Mutating a minibinder against a Skermanella DUF4325 protein

The target is a DUF4325 domain-containing protein from Skermanella.

Target sequence: MIRIDIGKDFSQVTGGRRRDSGAHSAEAFRDDLLVPALRRGGRVVVDITGPSYSMAWLEEAFGALQDLGFTSEDLSDRLEIEAKGDYRYTAEAIRGYILRSDPVVSSTE

Starting minibinder sequence: MNKFENKFFKKVPKRLRKLRKELEKDPKSNSEVIKELSKFLEAVDRGKSESEIKREARKLKRALQKAPPSEEVKQVLILANLFLD

Structure prediction before any mutation:
């Protein structure tokens, strides 16, 4: 089991989507911490409590994992998002990005 | 992109309305936050464009940063930041 605390292990201050946008980008978090942890084959727990997040950052960090070769079953079984308090809403957004399981854009409008 | 966010957009406004009720218990301290939160919620509820929602979220964030600290102000700020860059 690998545990990632974003606030402690990466940054209390999140940046933009891409590395070239500056410090603490979502691409950097994904490629330097999250994907390497997932490639070790065990369970990964990501604690998201603490930092500020935008939906754009979350989408880049979590939204392309299946494009990198992880299946939805693999991610569902192995990747856990921990959140305290009102970060639980942030965790729901993350889980939607991870699994691409929320089809509501076309059905709610 | 936004299809992953739509279920999220239903729950967050509901939580924000509950937080607004708590803020209304001290309206003198929270009047600007209550005003901007109401405008932000209206923009989200009416399905305004992403740019309009981001604009209202920035105004709300400004009001939150000026308000006296409280747990409700912190909680609104966590949620408002999701709608910013």
């Amino acid at each position: 089991m690998i545990r990632i605390d974003i606030g402690k292990d990466f940054s209390q201050v999140t940046g933009g989507r891409r590395r070239d946008s500056g410090a603490h980008s979502a691409e950097a978090f994904r490629d330097d911490l999250l994907v390497p942890a997932l490639r070790r084959g065990g369970r990964v727990v990501v604690d998201i409590t603490g930092p500020s997040y935008s939906m754009a950052w979350l989408e880049e960090a979590f939204g392309a994992l299946q494009d990198l070769g992880f299946t939805s079953e693999d991610l569902s079984d192995r990747l856990e998002i921990e959140a305290k308090g009102d970060y639980r809403y942030t965790a729901e957004a993350i889980r939607g990005y991870i699994l691409r399981s929320d089809p509501v854009v076309s059905s709610t409008e | 992109m936004n299809k992953f966010e739509n279920k999220f957009f239903k729950k967050v406004p509901k939580r924000l309305r509950k937080l607004r009720k708590e803020l209304e218990k001290d309206p003198k301290s929270n009047s600007e936050v209550i005003k901007e939160l109401s405008k932000f919620l209206e923009a989200v509820d009416r399905g305004k464009s992403e740019s309009e929602i981001k604009r209202e979220a920035r105004k709300l964030k400004r009001a939150l940063q000026k308000a006296p600290p409280s747990e409700e102000v912190k909680q609104v700020l966590i949620l408002a930041n999701l709608f910013l860059d």

All structures and outcomes here are model predictions, so experiments might tell a different story.

1. The first mutant is Leu82Arg, in helix 4 of the binder. Leu82 rests against target Tyr53, Met55 and Thr90, and its backbone hydrogen bonds to the backbones of Tyr53 and Met55. The mutant is a far poorer predicted binder than the starting design, which remains the parent, meaning the best design so far. No reliable bound arrangement emerges. The likely problem is that a long, charged side chain suits this largely nonpolar patch much less well than leucine does.

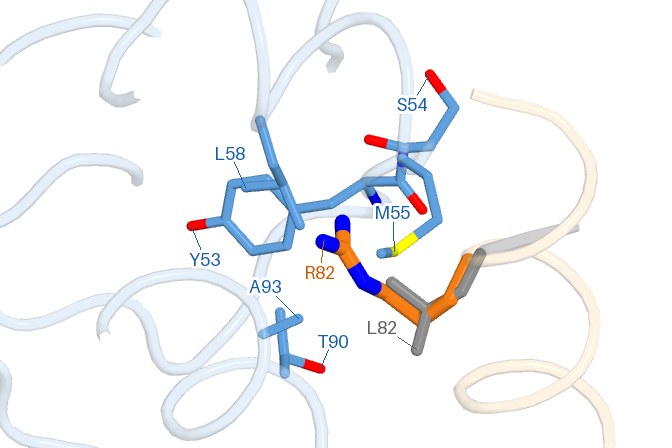
Leu82Arg laid onto the parent's pose near target Tyr53, Met55 and Thr90, with the old side chain gray, the new one orange and target residues blue. Only one of the repeated predictions is pictured each time, with dashes for its possible hydrogen bonds; the text goes by what most predictions agree on, which may be fewer bonds.

2. Arg15Ile changes a helix 1 arginine that forms a salt bridge with target Asp86 and lies against Tyr89, close to the like charge of target Arg88. It underperforms the parent badly in silico and is dropped. The binder can no longer be placed with confidence, which suggests that arginine's reach and its pairing with Asp86 outweigh any repulsion from Arg88.

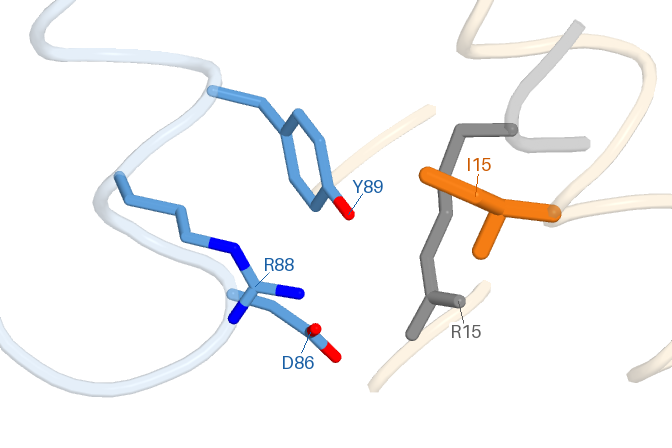
Arg15Ile with target Asp86, Arg88 and Tyr89.

3. Next comes Lys3Leu + Phe4Trp + Arg15Val + Leu84Met. In the parent, Lys3 has no consistent partner, Phe4 meets target Gly96, Arg15 engages target Asp86 and Tyr89, and Leu84 grazes target Ser54 and Met55. The result is a much poorer predicted binder, so the parent stays. Its position on the target is uncertain. Losing Arg15 could be explanation enough, given mutant 2, and the other mutations cannot be judged separately.

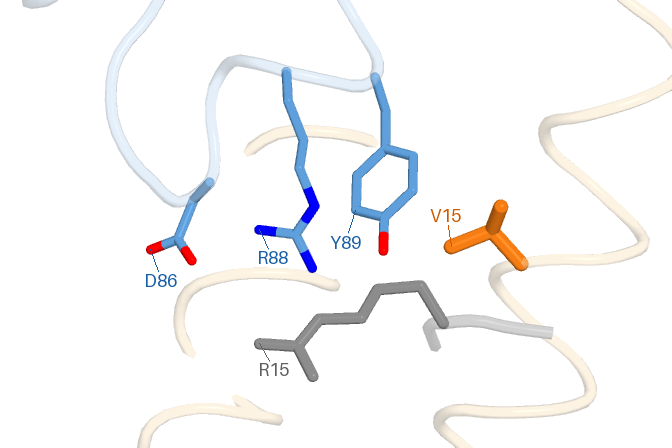
Arg15Val beside target Asp86, Arg88 and Tyr89.

4. Glu5Met replaces a binder loop residue that hydrogen bonds to target Tyr97. In silico it performs about level with the parent, and it is not carried forward. The methionine settles against target Met55 instead. Either the nonpolar contact roughly makes up for the lost hydrogen bond, or neither matters much.

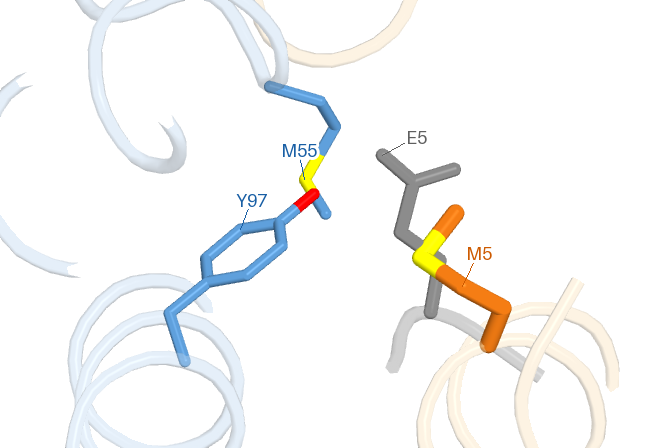
Glu5Met with target Met55 and Tyr97.

5. Arg15Trp + Leu79Ala + Asn81Asp spans helices 1 and 4. Arg15 pairs with target Asp86, both Arg15 and Leu79 lean on target Tyr89, and Asn81 only brushes target Ser52, Tyr53 and Ser54. The parent outperforms this mutant by a wide margin in silico and is retained. There is no trustworthy complex to inspect, but removing the salt bridge while trimming a side chain next to Tyr89 is a plausible cause.

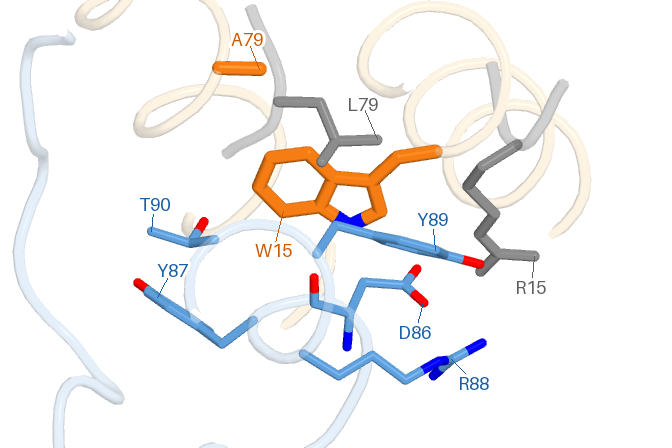
Arg15Trp + Leu79Ala along the target stretch from Asp86 to Thr90.

6. Asn81Met alters only the helix 4 asparagine that skims target Ser52, Tyr53 and Ser54. This mutant is a better predicted binder and becomes the parent. Met81 lies snugly along those loop residues, and the binder shifts on the target. Binder Leu82 gains contact with target Tyr89 and gives up its backbone hydrogen bonds to Tyr53 and Met55, while the backbone of binder Leu84 now bonds to that of Met55. Binder Lys11 stops packing against target Glu92 but keeps their salt bridge. A long, flexible, nonpolar side chain probably covers the target loop better than a short amide can.

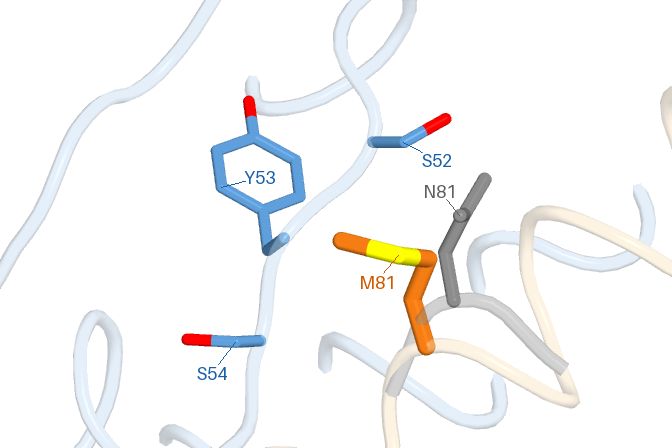
Asn81Met next to target Ser52, Tyr53 and Ser54.

7. In Asn6Ser + Lys7Pro + Lys11Arg + Gln75Gly, the outgoing Asn6 grazes target Asp102, Val104 and Val105, and Lys7 has no lasting contact. Lys11 touches target Tyr89 and pairs with Glu92, while Gln75 sits against target Asp86. The mutant outperforms the parent in silico, and all four mutations are carried forward. Arg11 keeps the salt bridge, Ser6 and Gly75 make only slight contact, and Pro7 has no regular partner. Elsewhere, binder Lys74 hydrogen bonds to the backbone of target Gly50, binder Ile78 reaches target Asp86, and the backbone of binder Asp85 bonds to target Ser54. Binder Arg15 is also no longer close to target Arg88. Helix 4 may be seated better, though no single mutation can take the credit.

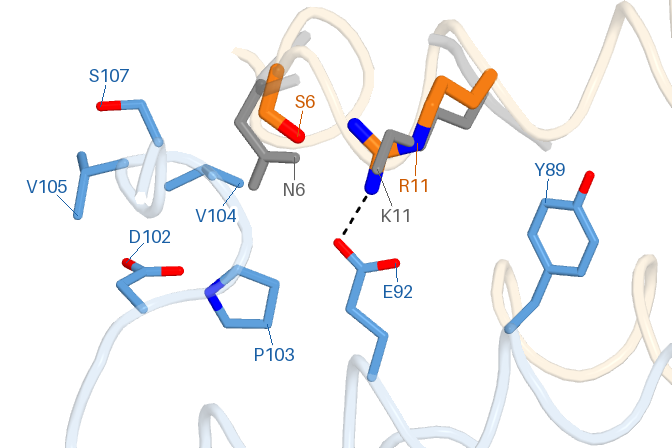
Asn6Ser + Lys11Arg with target residues including Tyr89, Glu92, Pro103 and Val104.

8. Ser6Leu + Arg11Tyr + Met81His revisits positions already changed. Ser6 lightly touches target Pro103 and Val104, Arg11 pairs with target Glu92, and Met81 covers target Ser52 to Ser54. The combination is a poorer predicted binder and is set aside. Leu6 finds no stable partner, Tyr11 trades the salt bridge for contact with target Tyr89, and His81 hydrogen bonds to the backbone of target Tyr53 but no longer covers Ser54. Binder Leu82 recovers its backbone bonds, yet it and binder Phe8 leave Tyr89, and binder Lys74 releases target Gly50. The new hydrogen bonds apparently do not repay these losses.

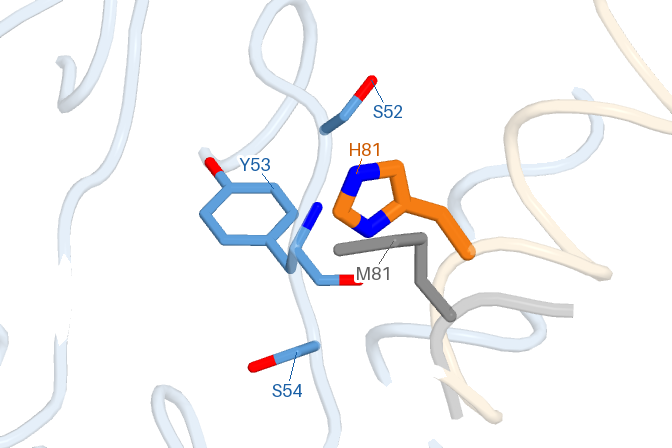
Met81His with target Ser52, Tyr53 and Ser54.

9. Phe8Lys + Arg15Tyr + Ile78Leu + Leu82Asn changes residues facing one target helix. On that helix, Phe8 contacts Tyr89, Glu92 and Ala93; Arg15 contacts Asp86 and Tyr89; Ile78 contacts Asp86 and Tyr87; and Leu82 contacts Tyr89 and Thr90. In silico the mutant underperforms severely, leaving the parent in place. It has no dependable binding geometry, probably because it makes nonpolar contact residues polar while also removing the salt bridge to target Asp86.

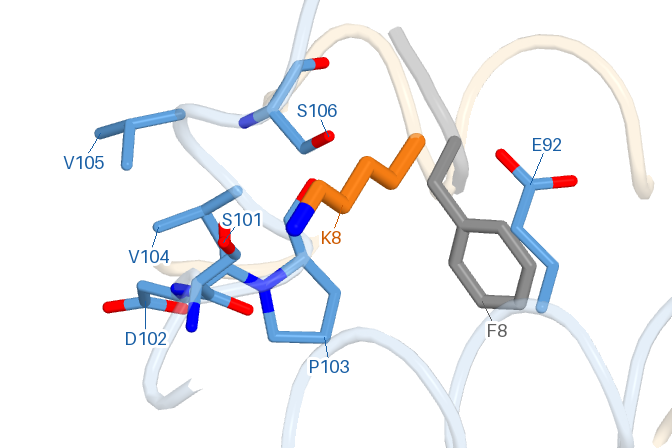
Phe8Lys laid onto the parent's pose, with target Glu92 and Ser101 to Ser106.

10. Gly75Ala + Ile78Leu + Leu82Val lies wholly within helix 4. Gly75 just reaches target Asp86, Ile78 lies on target Asp86 and Tyr87, and Leu82 on target Tyr89 and Thr90. This is a far poorer predicted binder, and it is not kept. Although all the new side chains are nonpolar, no convincing complex forms. Shape and reach therefore seem to matter: valine, for example, is shorter than leucine and branches closer to the backbone. The individual effects remain unresolved.

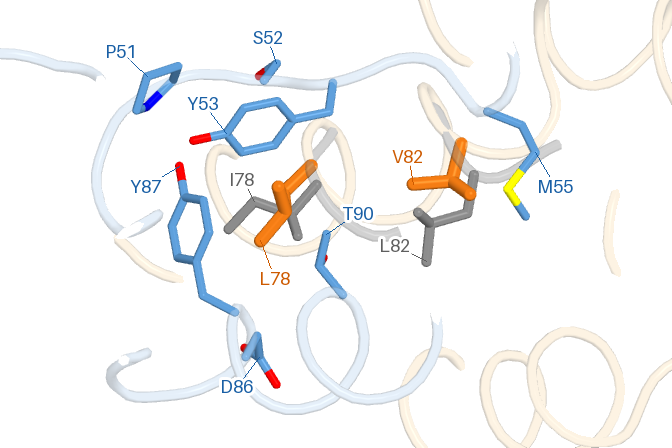
Ile78Leu + Leu82Val among target Tyr53, Met55, Asp86, Tyr87 and Thr90.

11. Pro13Val + Ser31Lys + Leu64Ala falls in binder helices 1, 2 and 3 respectively, at positions with no persistent target contact. The mutant is a better predicted binder and takes over as parent. The new residues also stay off the interface, and binder Arg15 moves back near the like charge of target Arg88, so the contacts do not explain the gain. Removing a proline might steady helix 1, since proline lacks the backbone NH used in helical hydrogen bonds, but that mutation is not tested alone.

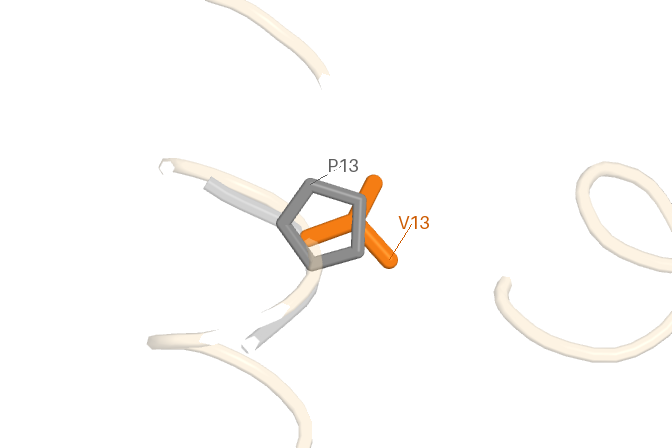
Pro13Val, with no target residue near enough to be drawn.

12. Phe9Trp + Leu19Tyr + Leu82Thr + Leu84Met follows. Phe9 rests on target Val104, Leu19 grazes target Asp86, Leu82 now sits among target Met55, Tyr89 and Thr90, and Leu84 shares a backbone hydrogen bond with Met55. The mutant greatly underperforms the parent in silico and is discarded. Tyr19 hydrogen bonds to Asp86 and Met84 keeps the backbone bond, but Trp9 loses its hold and Thr82 hardly reaches Met55 and Thr90. Binder Arg11 also loses its salt bridge, and binder Lys74 its hydrogen bonds to target Gly50 and Tyr87. A small polar residue underfilling the Leu82 site probably contributes.

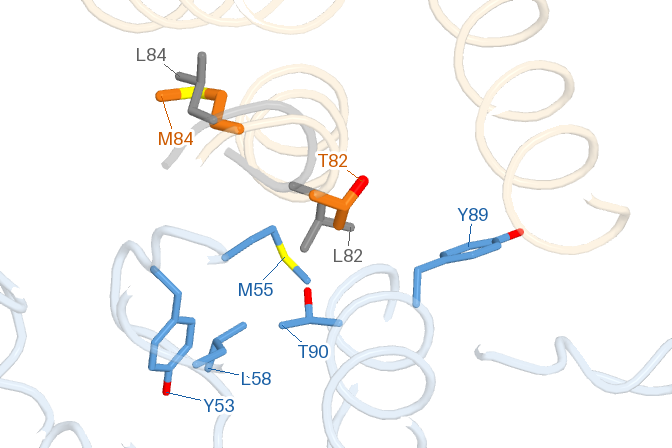
Leu82Thr + Leu84Met with target Tyr53, Met55, Leu58, Tyr89 and Thr90.

13. The next mutant is Phe8Met + Leu77Phe + Leu82Gly + Asp85Lys. Phe8 nestles against target Tyr89, Glu92, Ala93 and Val104, and Leu77 brushes target Ser52. Leu82 contacts target Met55, Tyr89 and Thr90, while the Asp85 backbone bonds to target Ser54. A much poorer predicted binder results, and the parent is unchanged. The mutant cannot be reliably positioned. Gly82 is a natural suspect, because it removes the leucine side chain entirely and tends to destabilize helices.

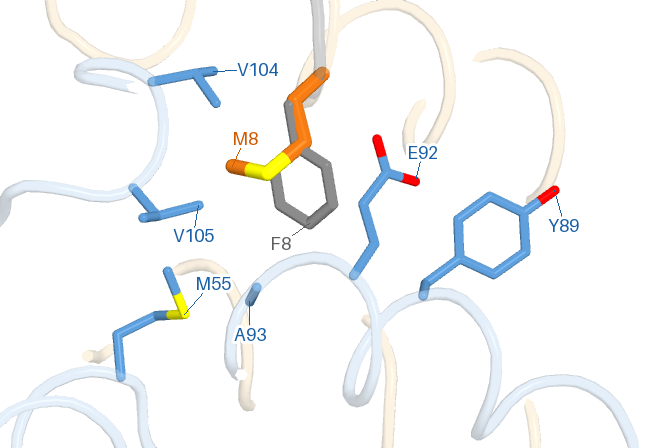
Phe8Met laid onto the parent's pose near target Tyr89, Glu92, Ala93 and Val104.

14. Phe8Lys, on its own this time, replaces the ring lying against target Tyr89, Glu92, Ala93 and Val104. It underperforms in silico, so the parent keeps Phe8. The lysine makes only glancing contact with target Met55 and Ala93 and forms no salt bridge with Glu92, suggesting that this spot rewards a broad nonpolar surface over charge. The drop is milder than in mutant 9, which hints that the other mutations there added to the damage, although the parents differ.

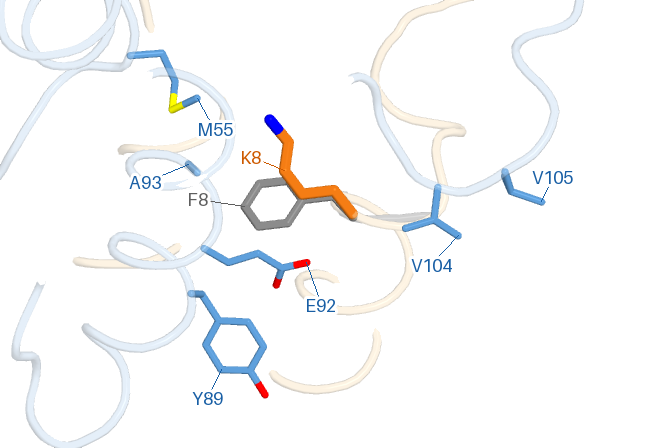
Phe8Lys with target Met55, Tyr89, Glu92, Ala93 and Val104.

15. Phe9Trp + Ile78Val + Leu82Gln affects the contacts of Phe9 with target Val104, Ile78 with target Asp86 and Tyr87, and Leu82 with target Met55, Tyr89 and Thr90. The parent is by far the better predicted binder and stays. Trp9 reaches Met55 as well as Val104, Val78 retains only Tyr87, and Gln82 lies against Met55 and Thr90, hydrogen bonding to the latter's side chain and backbone. These contacts do not readily explain so large a loss. One possibility is that stripping water from the glutamine amide costs more than its hydrogen bonds return.

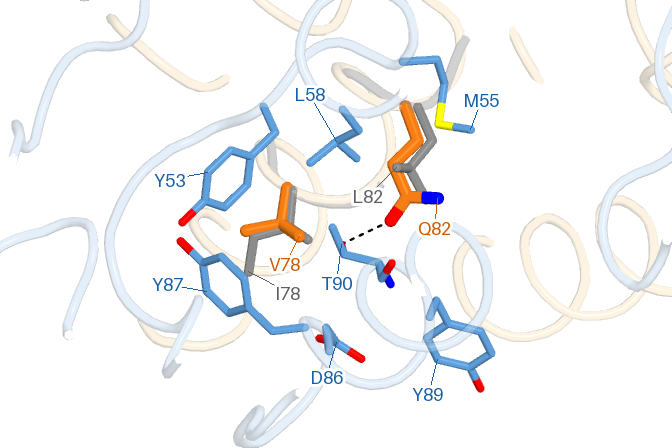
Ile78Val + Leu82Gln near target Met55, Asp86, Tyr87, Tyr89 and Thr90.

16. Phe8Tyr + Arg11Pro + Met81Ile + Asp85Glu involves both ends of the binder. Phe8 contacts target Tyr89, Glu92, Ala93 and Val104, Arg11 pairs with Glu92, Met81 covers target Ser52 to Ser54, and the Asp85 backbone bonds to Ser54. The mutant is a poorer predicted binder and is not adopted. The binder shifts, with Tyr8 moving to target Gly96 and Tyr97 and binder Val12 leaving Tyr89. Pro11 touches Glu92 without a salt bridge, Ile81 covers only Ser52, and Glu85 loses the backbone bond. Proline may disturb helix 1, and branched isoleucine may lack methionine's reach.

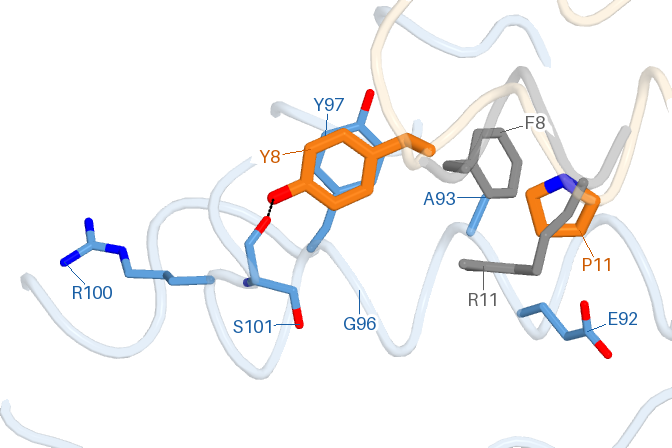
Phe8Tyr + Arg11Pro, with the parent laid onto the new pose, near target Glu92, Ala93, Gly96 and Tyr97.

17. Phe8Val + Met81Asn + Leu84Met + Asp85Lys restores the starting residue at position 81. Phe8 meets target Tyr89, Glu92, Ala93 and Val104, Met81 lies along target Ser52 to Ser54, and the backbones of Leu84 and Asp85 bond to target Met55 and Ser54 respectively. In silico it underperforms heavily, and the parent stands. Val8 keeps only Glu92 and Ala93, and Asn81 only Ser52. The backbone bonds at positions 84 and 85 disappear, as do the hydrogen bonds of binder Lys74. Loosening the hold on the target's helix and loop together likely accounts for the drop.

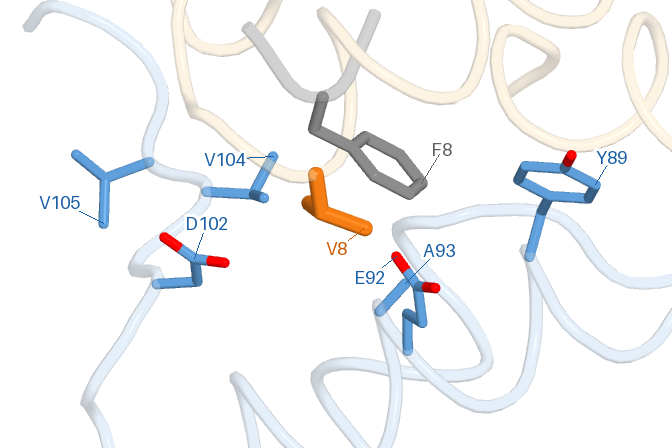
Phe8Val beside target Tyr89, Glu92, Ala93 and Val104.

The best design overall is mutant 11, a far better predicted binder than the start, with a confidently modelled interface. It carries Asn6Ser + Lys7Pro + Lys11Arg + Pro13Val + Ser31Lys + Leu64Ala + Gln75Gly + Asn81Met.

Final sequence: MNKFESPFFKRVVKRLRKLRKELEKDPKSNKEVIKELSKFLEAVDRGKSESEIKREARKLKRAAQKAPPSEEVKGVLILAMLFLD

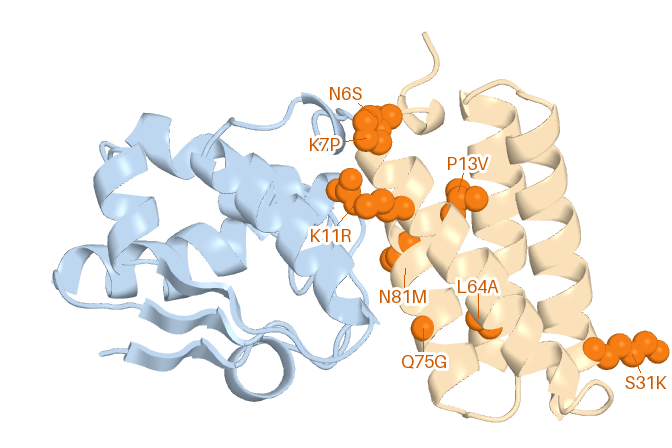
The final complex, with the target pale blue, the binder pale orange and side chains that differ from the start as orange spheres.

The predictions favor a binder that holds both the target helix from Asp86 to Ala93 and the target segment from Gly50 to Met55. Single mutations give the clearest evidence. They favor leucine at binder position 82, among target Met55, Tyr89 and Thr90, and arginine at 15, paired with target Asp86 despite nearby Arg88. They also favor a phenylalanine ring at 8, against target Tyr89, Glu92, Ala93 and Val104, and a flexible, nonpolar methionine at 81, along target Ser52 to Ser54.

The supporting contacts are less directly tested. Binder Arg11 supplies a positive charge for target Glu92, and the nonpolar Phe9, Val12, Ile78 and Leu79 together cover target Val104, Tyr89 and Tyr87. Binder Lys74 hydrogen bonds to target Gly50 and Tyr87, while the binder's last residues offer their backbone to target Ser54 and Met55.

The predictions argue against losing Arg15, placing lysine at position 8, or making position 82 charged, polar or smaller. Every mutant that replaces Arg15 or Leu82 fares far worse in silico, although most carry other mutations too. New hydrogen bonds do not rescue mutants that give up this close nonpolar fit, and positions away from the interface are worth exploring once the main contacts are in place.